# Substitutions in a minibinder against a nucleotidyltransferase family protein

The starting design is a helical minibinder of 70 residues, modelled against a nucleotidyltransferase family protein from Gammaproteobacteria. Every structure and outcome here is a prediction, and none rests on a binding measurement.

Target sequence: MVDLIRKDPIRLEALECVYQLELPQCYIGAGFVRNLVWDSLHHNVKLTPLNDIDVIFFDADRLDSDYEKSLELKLSEQMPQLNWQVKNQAKMHLQNGDNPYQSTLDAMSYWPEKETAVAVRKVEHDRYECISAFGFESLFQGFITHNP

Starting design: SDEEYEKRAESLIKNGKFEEALSFIRKLIKEGYFSVAGKYLVENFKNAKSKEEKKKVDDAFEEFLLELFN

In silico complex, binder last:
Amino acid sequence: MVDLIRKDPIRLEALECVYQLELPQCYIGAGFVRNLVWDSLHHNVKLTPLNDIDVIFFDADRLDSDYEKSLELKLSEQMPQLNWQVKNQAKMHLQNGDNPYQSTLDAMSYWPEKETAVAVRKVEHDRYECISAFGFESLFQGFITHNP
Amino acid sequence: SDEEYEKRAESLIKNGKFEEALSFIRKLIKEGYFSVAGKYLVENFKNAKSKEEKKKVDDAFEEFLLELFN
């Protein structure tokens, strides 16, 4: 039986809203990607509700936290049903006790859960780009481990 | 049926037909059989013996993810 879990309109709208921000190296990661993949593996016709939406970007010239909060407010005005978390990866090393990160992807390589170190963004012409800090296999392996 | 696809994927993997198994799994991705495809991508990855073969399977995982947005 063909699985029909495709083109989630809530996720597609979220990716569009983030795309319009025009932030450098900007992606939506963690549970946004993982839960979609895991739902697709369950034969489910109903998606797991989205909770937190983790928007990550990298801009060494805009480190102020008021900027991040303004972006969260803008996204919340567009999609108030989502809990937006916007974090500039260029300053997260201070919070995490790491050396400065060099990119969004570099910051992701220090995340504690390998299966959440994946992210997606909309690019022009309704195309999407995925990135992974540890390869995409760990995402699928995490499902097998948690759901034997 | 899903059961027929599972049996074919299992047979290809069990008989060590890595490239044929991967080709079949990629077809399942394109046709929207995600649950079957994902399960056997993980199993085929375990049987990948070279960095090249592991890269091919990881590319298929990426293709899987991108197909969910198409």

The binder's fourth helix supplies most of the interface. Its F61, F64, L65, L66, L68 and F69 lie along a largely hydrophobic target surface that includes L36, V37, Y128, C130, F136 and F140. At one end, binder D58 hydrogen-bonds to the backbone of target F136 and E137; at the other, binder E67 forms a salt bridge with target R6. The binder's third helix adds contacts through F34, S35, V42 and F45.

## Round 1: F34L+L68W

With F34L+L68W, the design is expected to be a much weaker binder than the start. Binder F34, in helix 3, rests against target D3, R6 and S40, while binder L68, in helix 4, meets target L36, V37 and S40. The variant cannot be placed reliably. Tryptophan may be too bulky for the leucine's site, but the loss of the phenylalanine ring could also matter.

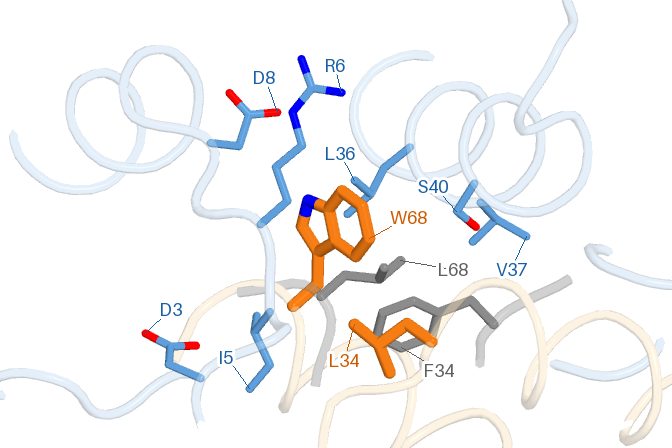
Binder F34L+L68W near target D3, R6, L36, V37 and S40, with old side chains in gray, new ones in orange and target residues in blue. In every panel, a dashed line is a polar contact in that particular model; the text follows the consensus of the predictions, so the two can differ.

## Round 2: F45R+L68W

The pair F45R+L68W is computed to be strongly unfavorable. Binder F45, in helix 3, lies against target E137. Arginine could in principle pair with that glutamate, but no dependable complex emerges. Suspicion falls on the tryptophan shared with round 1, although neither round isolates it. The start remains the running best.

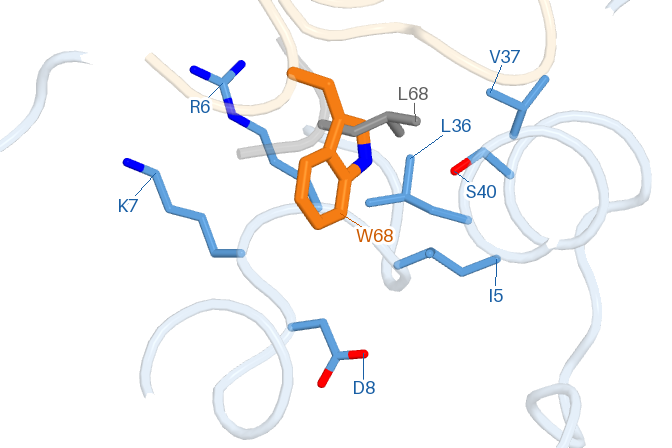
Binder L68W beside target K7, L36, V37 and S40.

## Round 3: F64H

The modelled interface improves with F64H, which is carried forward. In helix 4, the phenylalanine touches target S40, L41 and F140, whereas histidine keeps only F140. Elsewhere, binder V42 gains target Q141 and binder E62 gains target C130. A smaller, more polar ring may let the neighboring parts of the binder settle closer.

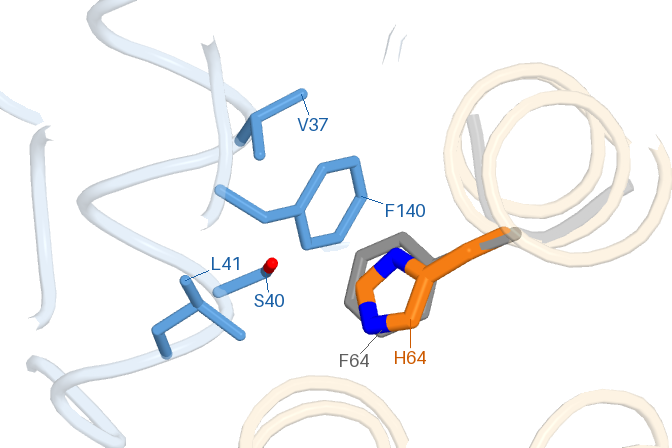
Binder F64H with target V37, S40, L41 and F140.

## Round 4: G38K

G38K is expected to give a far weaker binder than the running best. Binder G38, in helix 3, only grazes target L41 and F140, and the lysine variant has no trustworthy placement. Glycine has no side chain, so it probably lets the helix approach a hydrophobic patch where a long, charged residue fits poorly.

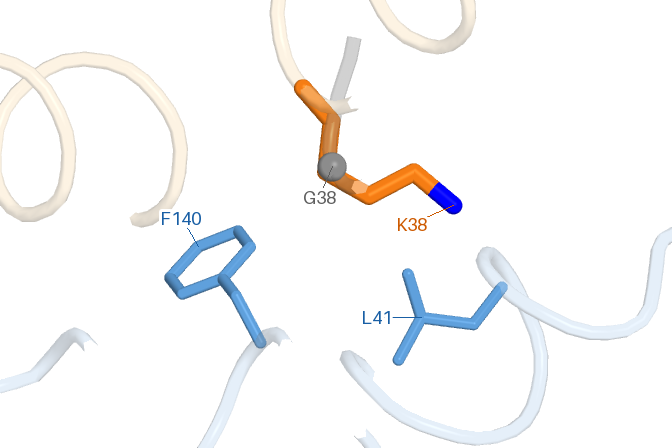
Binder G38K facing target L41 and F140.

## Round 5: D58I+F61Y

Under D58I+F61Y, the modelled interface deteriorates sharply. Isoleucine cannot make the side-chain hydrogen bonds from binder D58 to the target backbone. Tyrosine adds a hydroxyl to the binder ring that sits among target F136, E137 and F140. Either change in helix 4 could be costly, and without a reliable complex their shares are unknown.

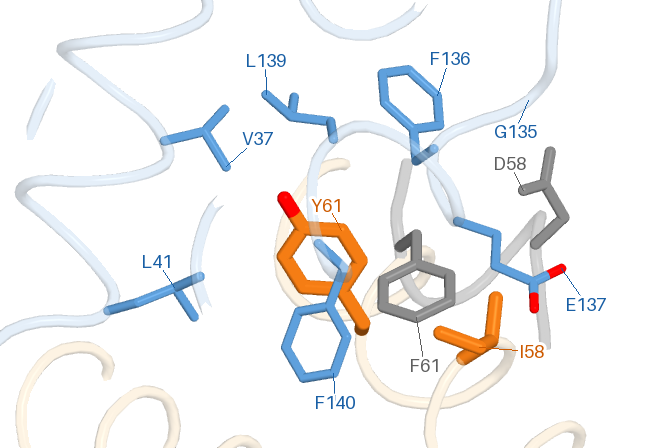
Binder D58I+F61Y near target G135, F136, E137 and F140.

## Round 6: L66V

L66V is computed to be highly unfavorable. From helix 4, the leucine spans Y128, E129 and C130 on a target strand, while the shorter valine reaches only C130. Binder F34, E62 and L65 also lose their respective contacts with target S40, C130 and V37. This suggests that the leucine's reach helps seat the whole binder.

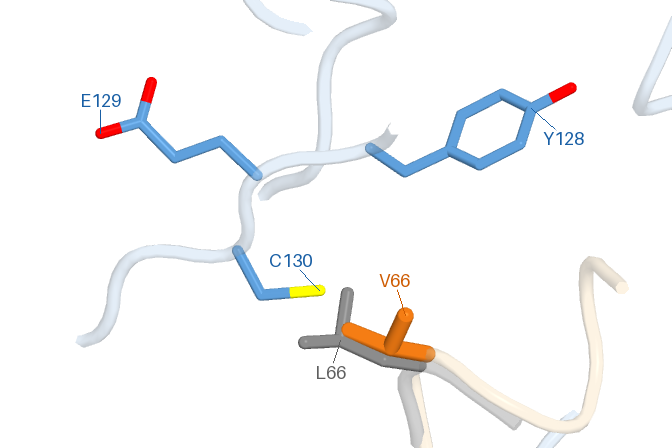
Binder L66V against target Y128, E129 and C130.

## Round 7: S35D+G38I

A much weaker binder is expected from S35D+G38I, both in helix 3. Binder S35 hydrogen-bonds to target H43 and the backbone of target L41, and the variant finds no convincing position. The new charge may be unwelcome, and isoleucine may crowd target L41 and F140, as lysine perhaps does in round 4.

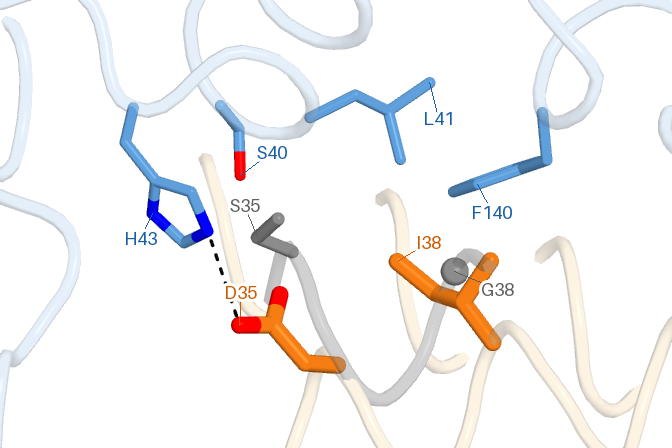
Binder S35D+G38I with target S40, L41, H43 and F140.

## Round 8: S35A+L65I

S35A+L65I is computed to be favorable, and both substitutions join F64H in the running best. Binder A35 gives up the serine's hydrogen bonds but stays against target L41 and H43, and its backbone bonds to that of target S40. At binder position 65, isoleucine keeps target V37, C130 and F136 while trading V33 for F140. Its different branching may suit this hydrophobic surface, though the gain cannot be assigned to either substitution alone.

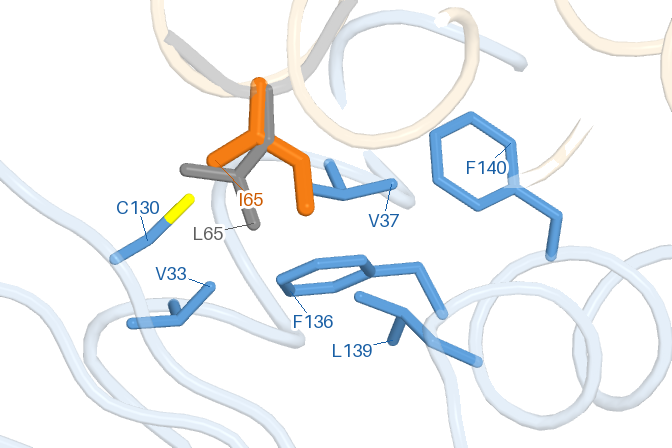
Binder L65I among target V33, V37, C130, F136 and F140.

## Round 9: D58L

The modelled interface deteriorates severely with D58L. No reliable arrangement is found, and this time the loss of the aspartate is the only change. Leucine is similar in size but cannot hydrogen-bond through its side chain to the backbone of target F136 and E137. Those residues begin a helix, where free backbone NH groups typically welcome a carboxylate, so binder D58 probably acts as an anchor.

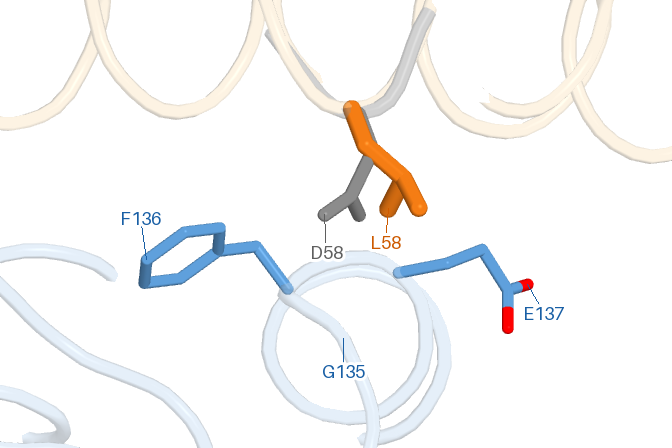
Binder D58L, laid onto the earlier design's pose, beside target G135, F136 and E137.

## Round 10: G38F

G38F is computed to be very unfavorable. The new ring does reach target L41, F140 and I144, but binder V42 loses target F140 and Q141, and binder I65 loses target V37. The ring seems to act as a wedge, making its own contacts at the expense of others. Lack of room would also fit the lysine and isoleucine results.

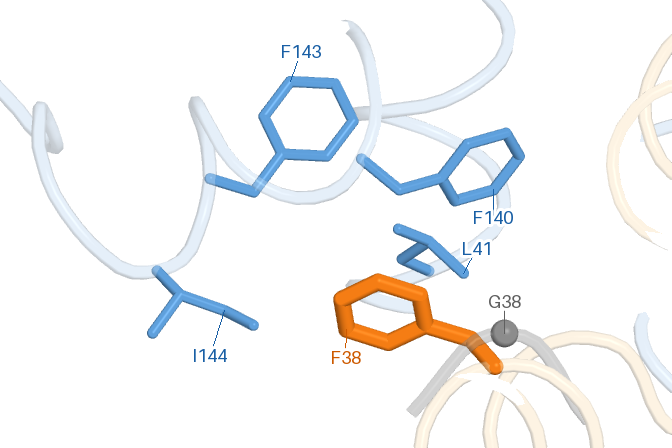
Binder G38F with target L41, F140, F143 and I144.

## Round 11: D2E+I25L

The design with D2E+I25L is expected to be a stronger binder and becomes the running best. In helix 1, binder D2 hydrogen-bonds to the backbone of target M1, whereas the longer glutamate bonds to target H43. Binder residue 25, in helix 2, has no lasting contact with the target before or after. The new hydrogen bond may help, but so might an effect of leucine within the binder.

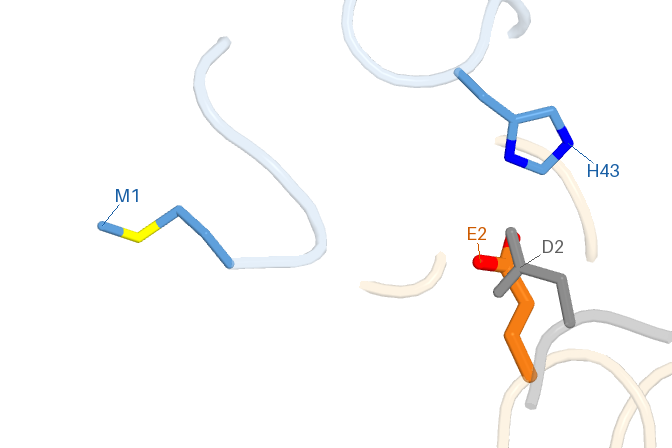
Binder D2E with target M1 and H43.

## Round 12: G32Y+N70D

G32Y+N70D makes the modelled interface deteriorate greatly. Both binder positions lie in loops, with G32 just brushing target V2 and N70 skimming target R6, K7 and D126. Such light contacts do not explain why the variant cannot be placed with confidence. The loop may need glycine's flexibility, or the added charge may be repelled by target D126.

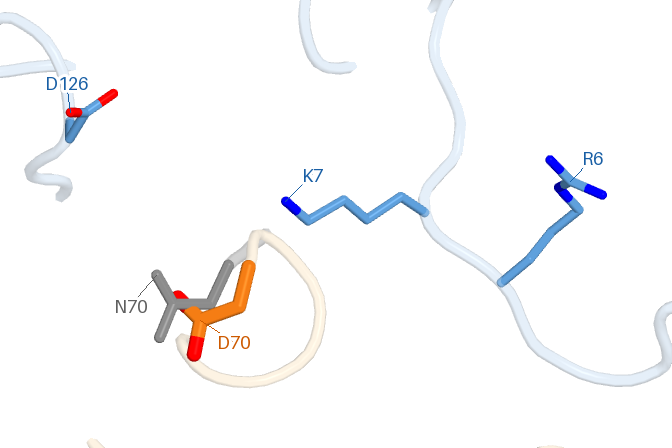
Binder N70D near target R6, K7 and D126.

## Round 13: E31I+F69Y

E31I+F69Y is computed to be roughly neutral, so the running best stands. Binder residue 31, in helix 2, goes from no stable contact to a glancing one with target R6. At binder position 69, tyrosine retains target R11, L12, L15, L36, V120 and Y128 but loses F32. This pocket appears to accept either aromatic ring, unless the two substitutions offset each other.

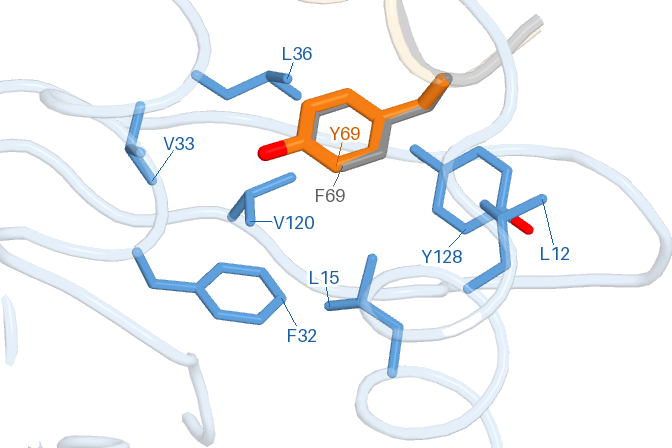
Binder F69Y among target L12, L15, F32, L36, V120 and Y128.

## Round 14: I65M

With I65M, a far weaker binder is expected. Methionine keeps target C130, F136 and F140 and reaches L139, but lets go of V37. Binder G32 and Y33 gain contacts near the target's N-terminus, while binder F34 and E62 lose target S40 and C130, and binder E2 comes close to the similarly charged target D3. The longer, flexible side chain may shift the binder into a poorer position.

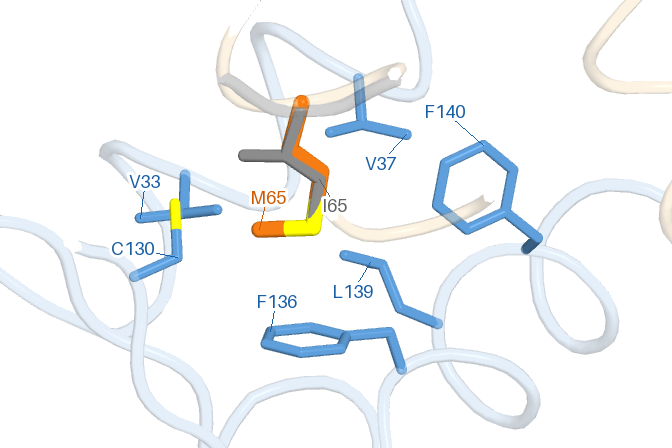
Binder I65M with target V37, C130, F136, L139 and F140.

## Round 15: L66T

The modelled interface deteriorates with L66T. Threonine holds only target Y128, losing E129 and C130. Like valine, it is probably too short to cover the strand. Binder E62 gains a hydrogen bond to the backbone of target C130, and binder I65 picks up target V33, which may explain why the penalty is milder than for valine.

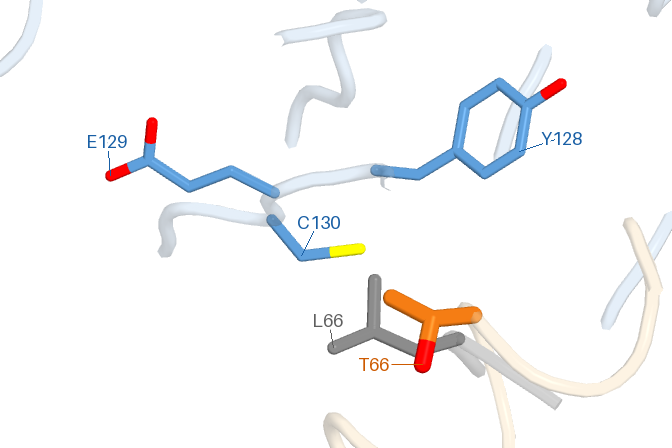
Binder L66T against target Y128, E129 and C130.

## Round 16: D58Q+F61K

D58Q+F61K is computed to be unfavorable by a wide margin. Glutamine lengthens and neutralizes the binder side chain that bonds to the target backbone, and lysine puts a charge where a ring lay against target F136 and F140. Both are plausible costs, but the variant yields no credible complex in which to examine them.

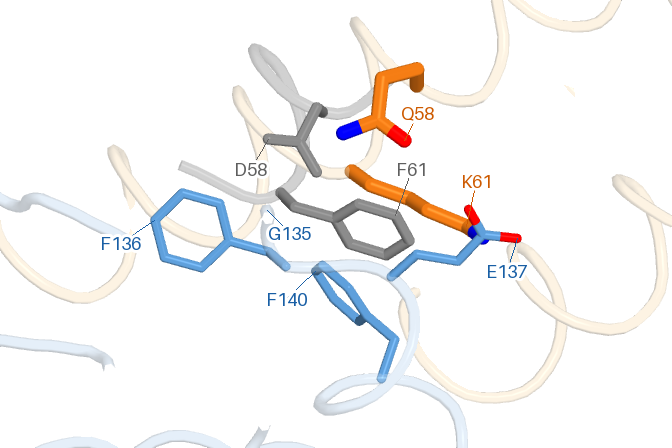
Binder D58Q+F61K near target G135, F136, E137 and F140.

## Round 17: N70H

N70H leaves the modelled interface about as good as before and is not kept. The binder's last residue goes from faint contact with target R6, K7 and D126 to a hydrogen bond with the backbone of D126. At a chain end, such a bond may do little more than replace one with water.

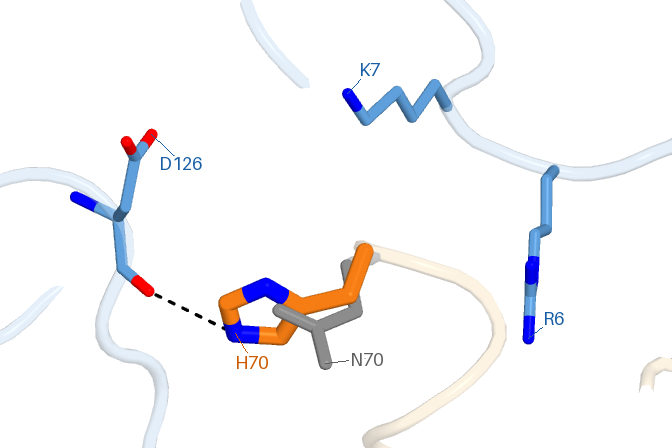
Binder N70H beside target R6, K7 and D126.

## Round 18: A35V+L68Y

The A35V+L68Y variant is expected to be a much weaker binder. Valine loses the alanine's backbone bond to target S40 and hardly meets target L41 and H43. Tyrosine keeps the backbone bond to target K7 and gains a hydrogen bond to target S40, but loses target V37. Although binder I65 gains target V33, binder F34 loses target S40, and binder E2 and D58 lose their bonds to target H43 and E137. Extra bulk at either position may push the binder out of place.

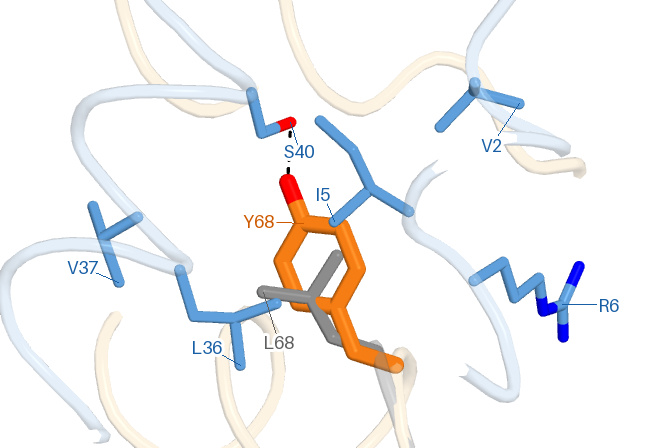
Binder L68Y with target R6, L36, V37 and S40.

## The resulting design and what the target wants

The overall best is the design from round 11, carrying D2E+I25L+S35A+F64H+L65I. It is expected to be a much stronger binder than the start, and its interface is predicted with confidence.

Final design: SEEEYEKRAESLIKNGKFEEALSFLRKLIKEGYFAVAGKYLVENFKNAKSKEEKKKVDDAFEEHILELFN

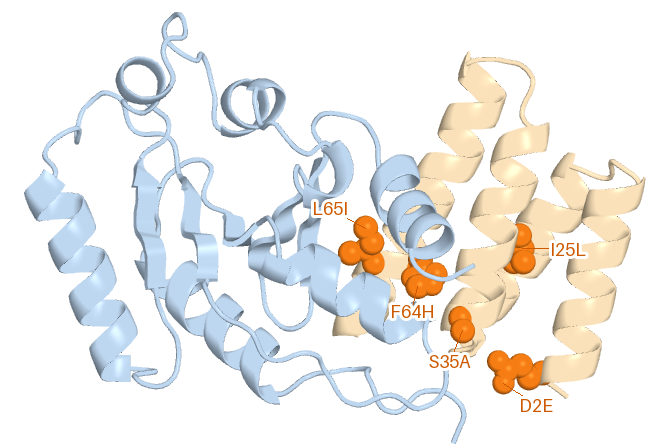
The whole final complex, with the target in pale blue, the binder in pale orange and side chains that differ from the start as orange spheres.

The predictions favor a closely fitted hydrophobic face on binder helix 4, with a polar anchor at each end: D58 at the backbone of target F136 and E137, and E67, never varied, at target R6. Along that face, they favor histidine over phenylalanine at 64, isoleucine over methionine at 65, and a leucine at 66 long enough to cover the target strand. Position 69 suits an aromatic ring in the pocket around target L15, L36 and Y128. Binder F61 and L68 look worth keeping, though their replacements appear only in pairs.

On binder helix 3, the predictions favor small residues facing target L41, namely glycine at 38 and probably alanine at 35, with F34, V42 and F45 providing further packing. They disfavor any of the tested side chains at binder position 38, loss of the carboxylate at 58, shorter residues at 66 and, with less certainty, large aromatic rings at 68. In these models, a new contact is a poor bargain when it displaces those around it.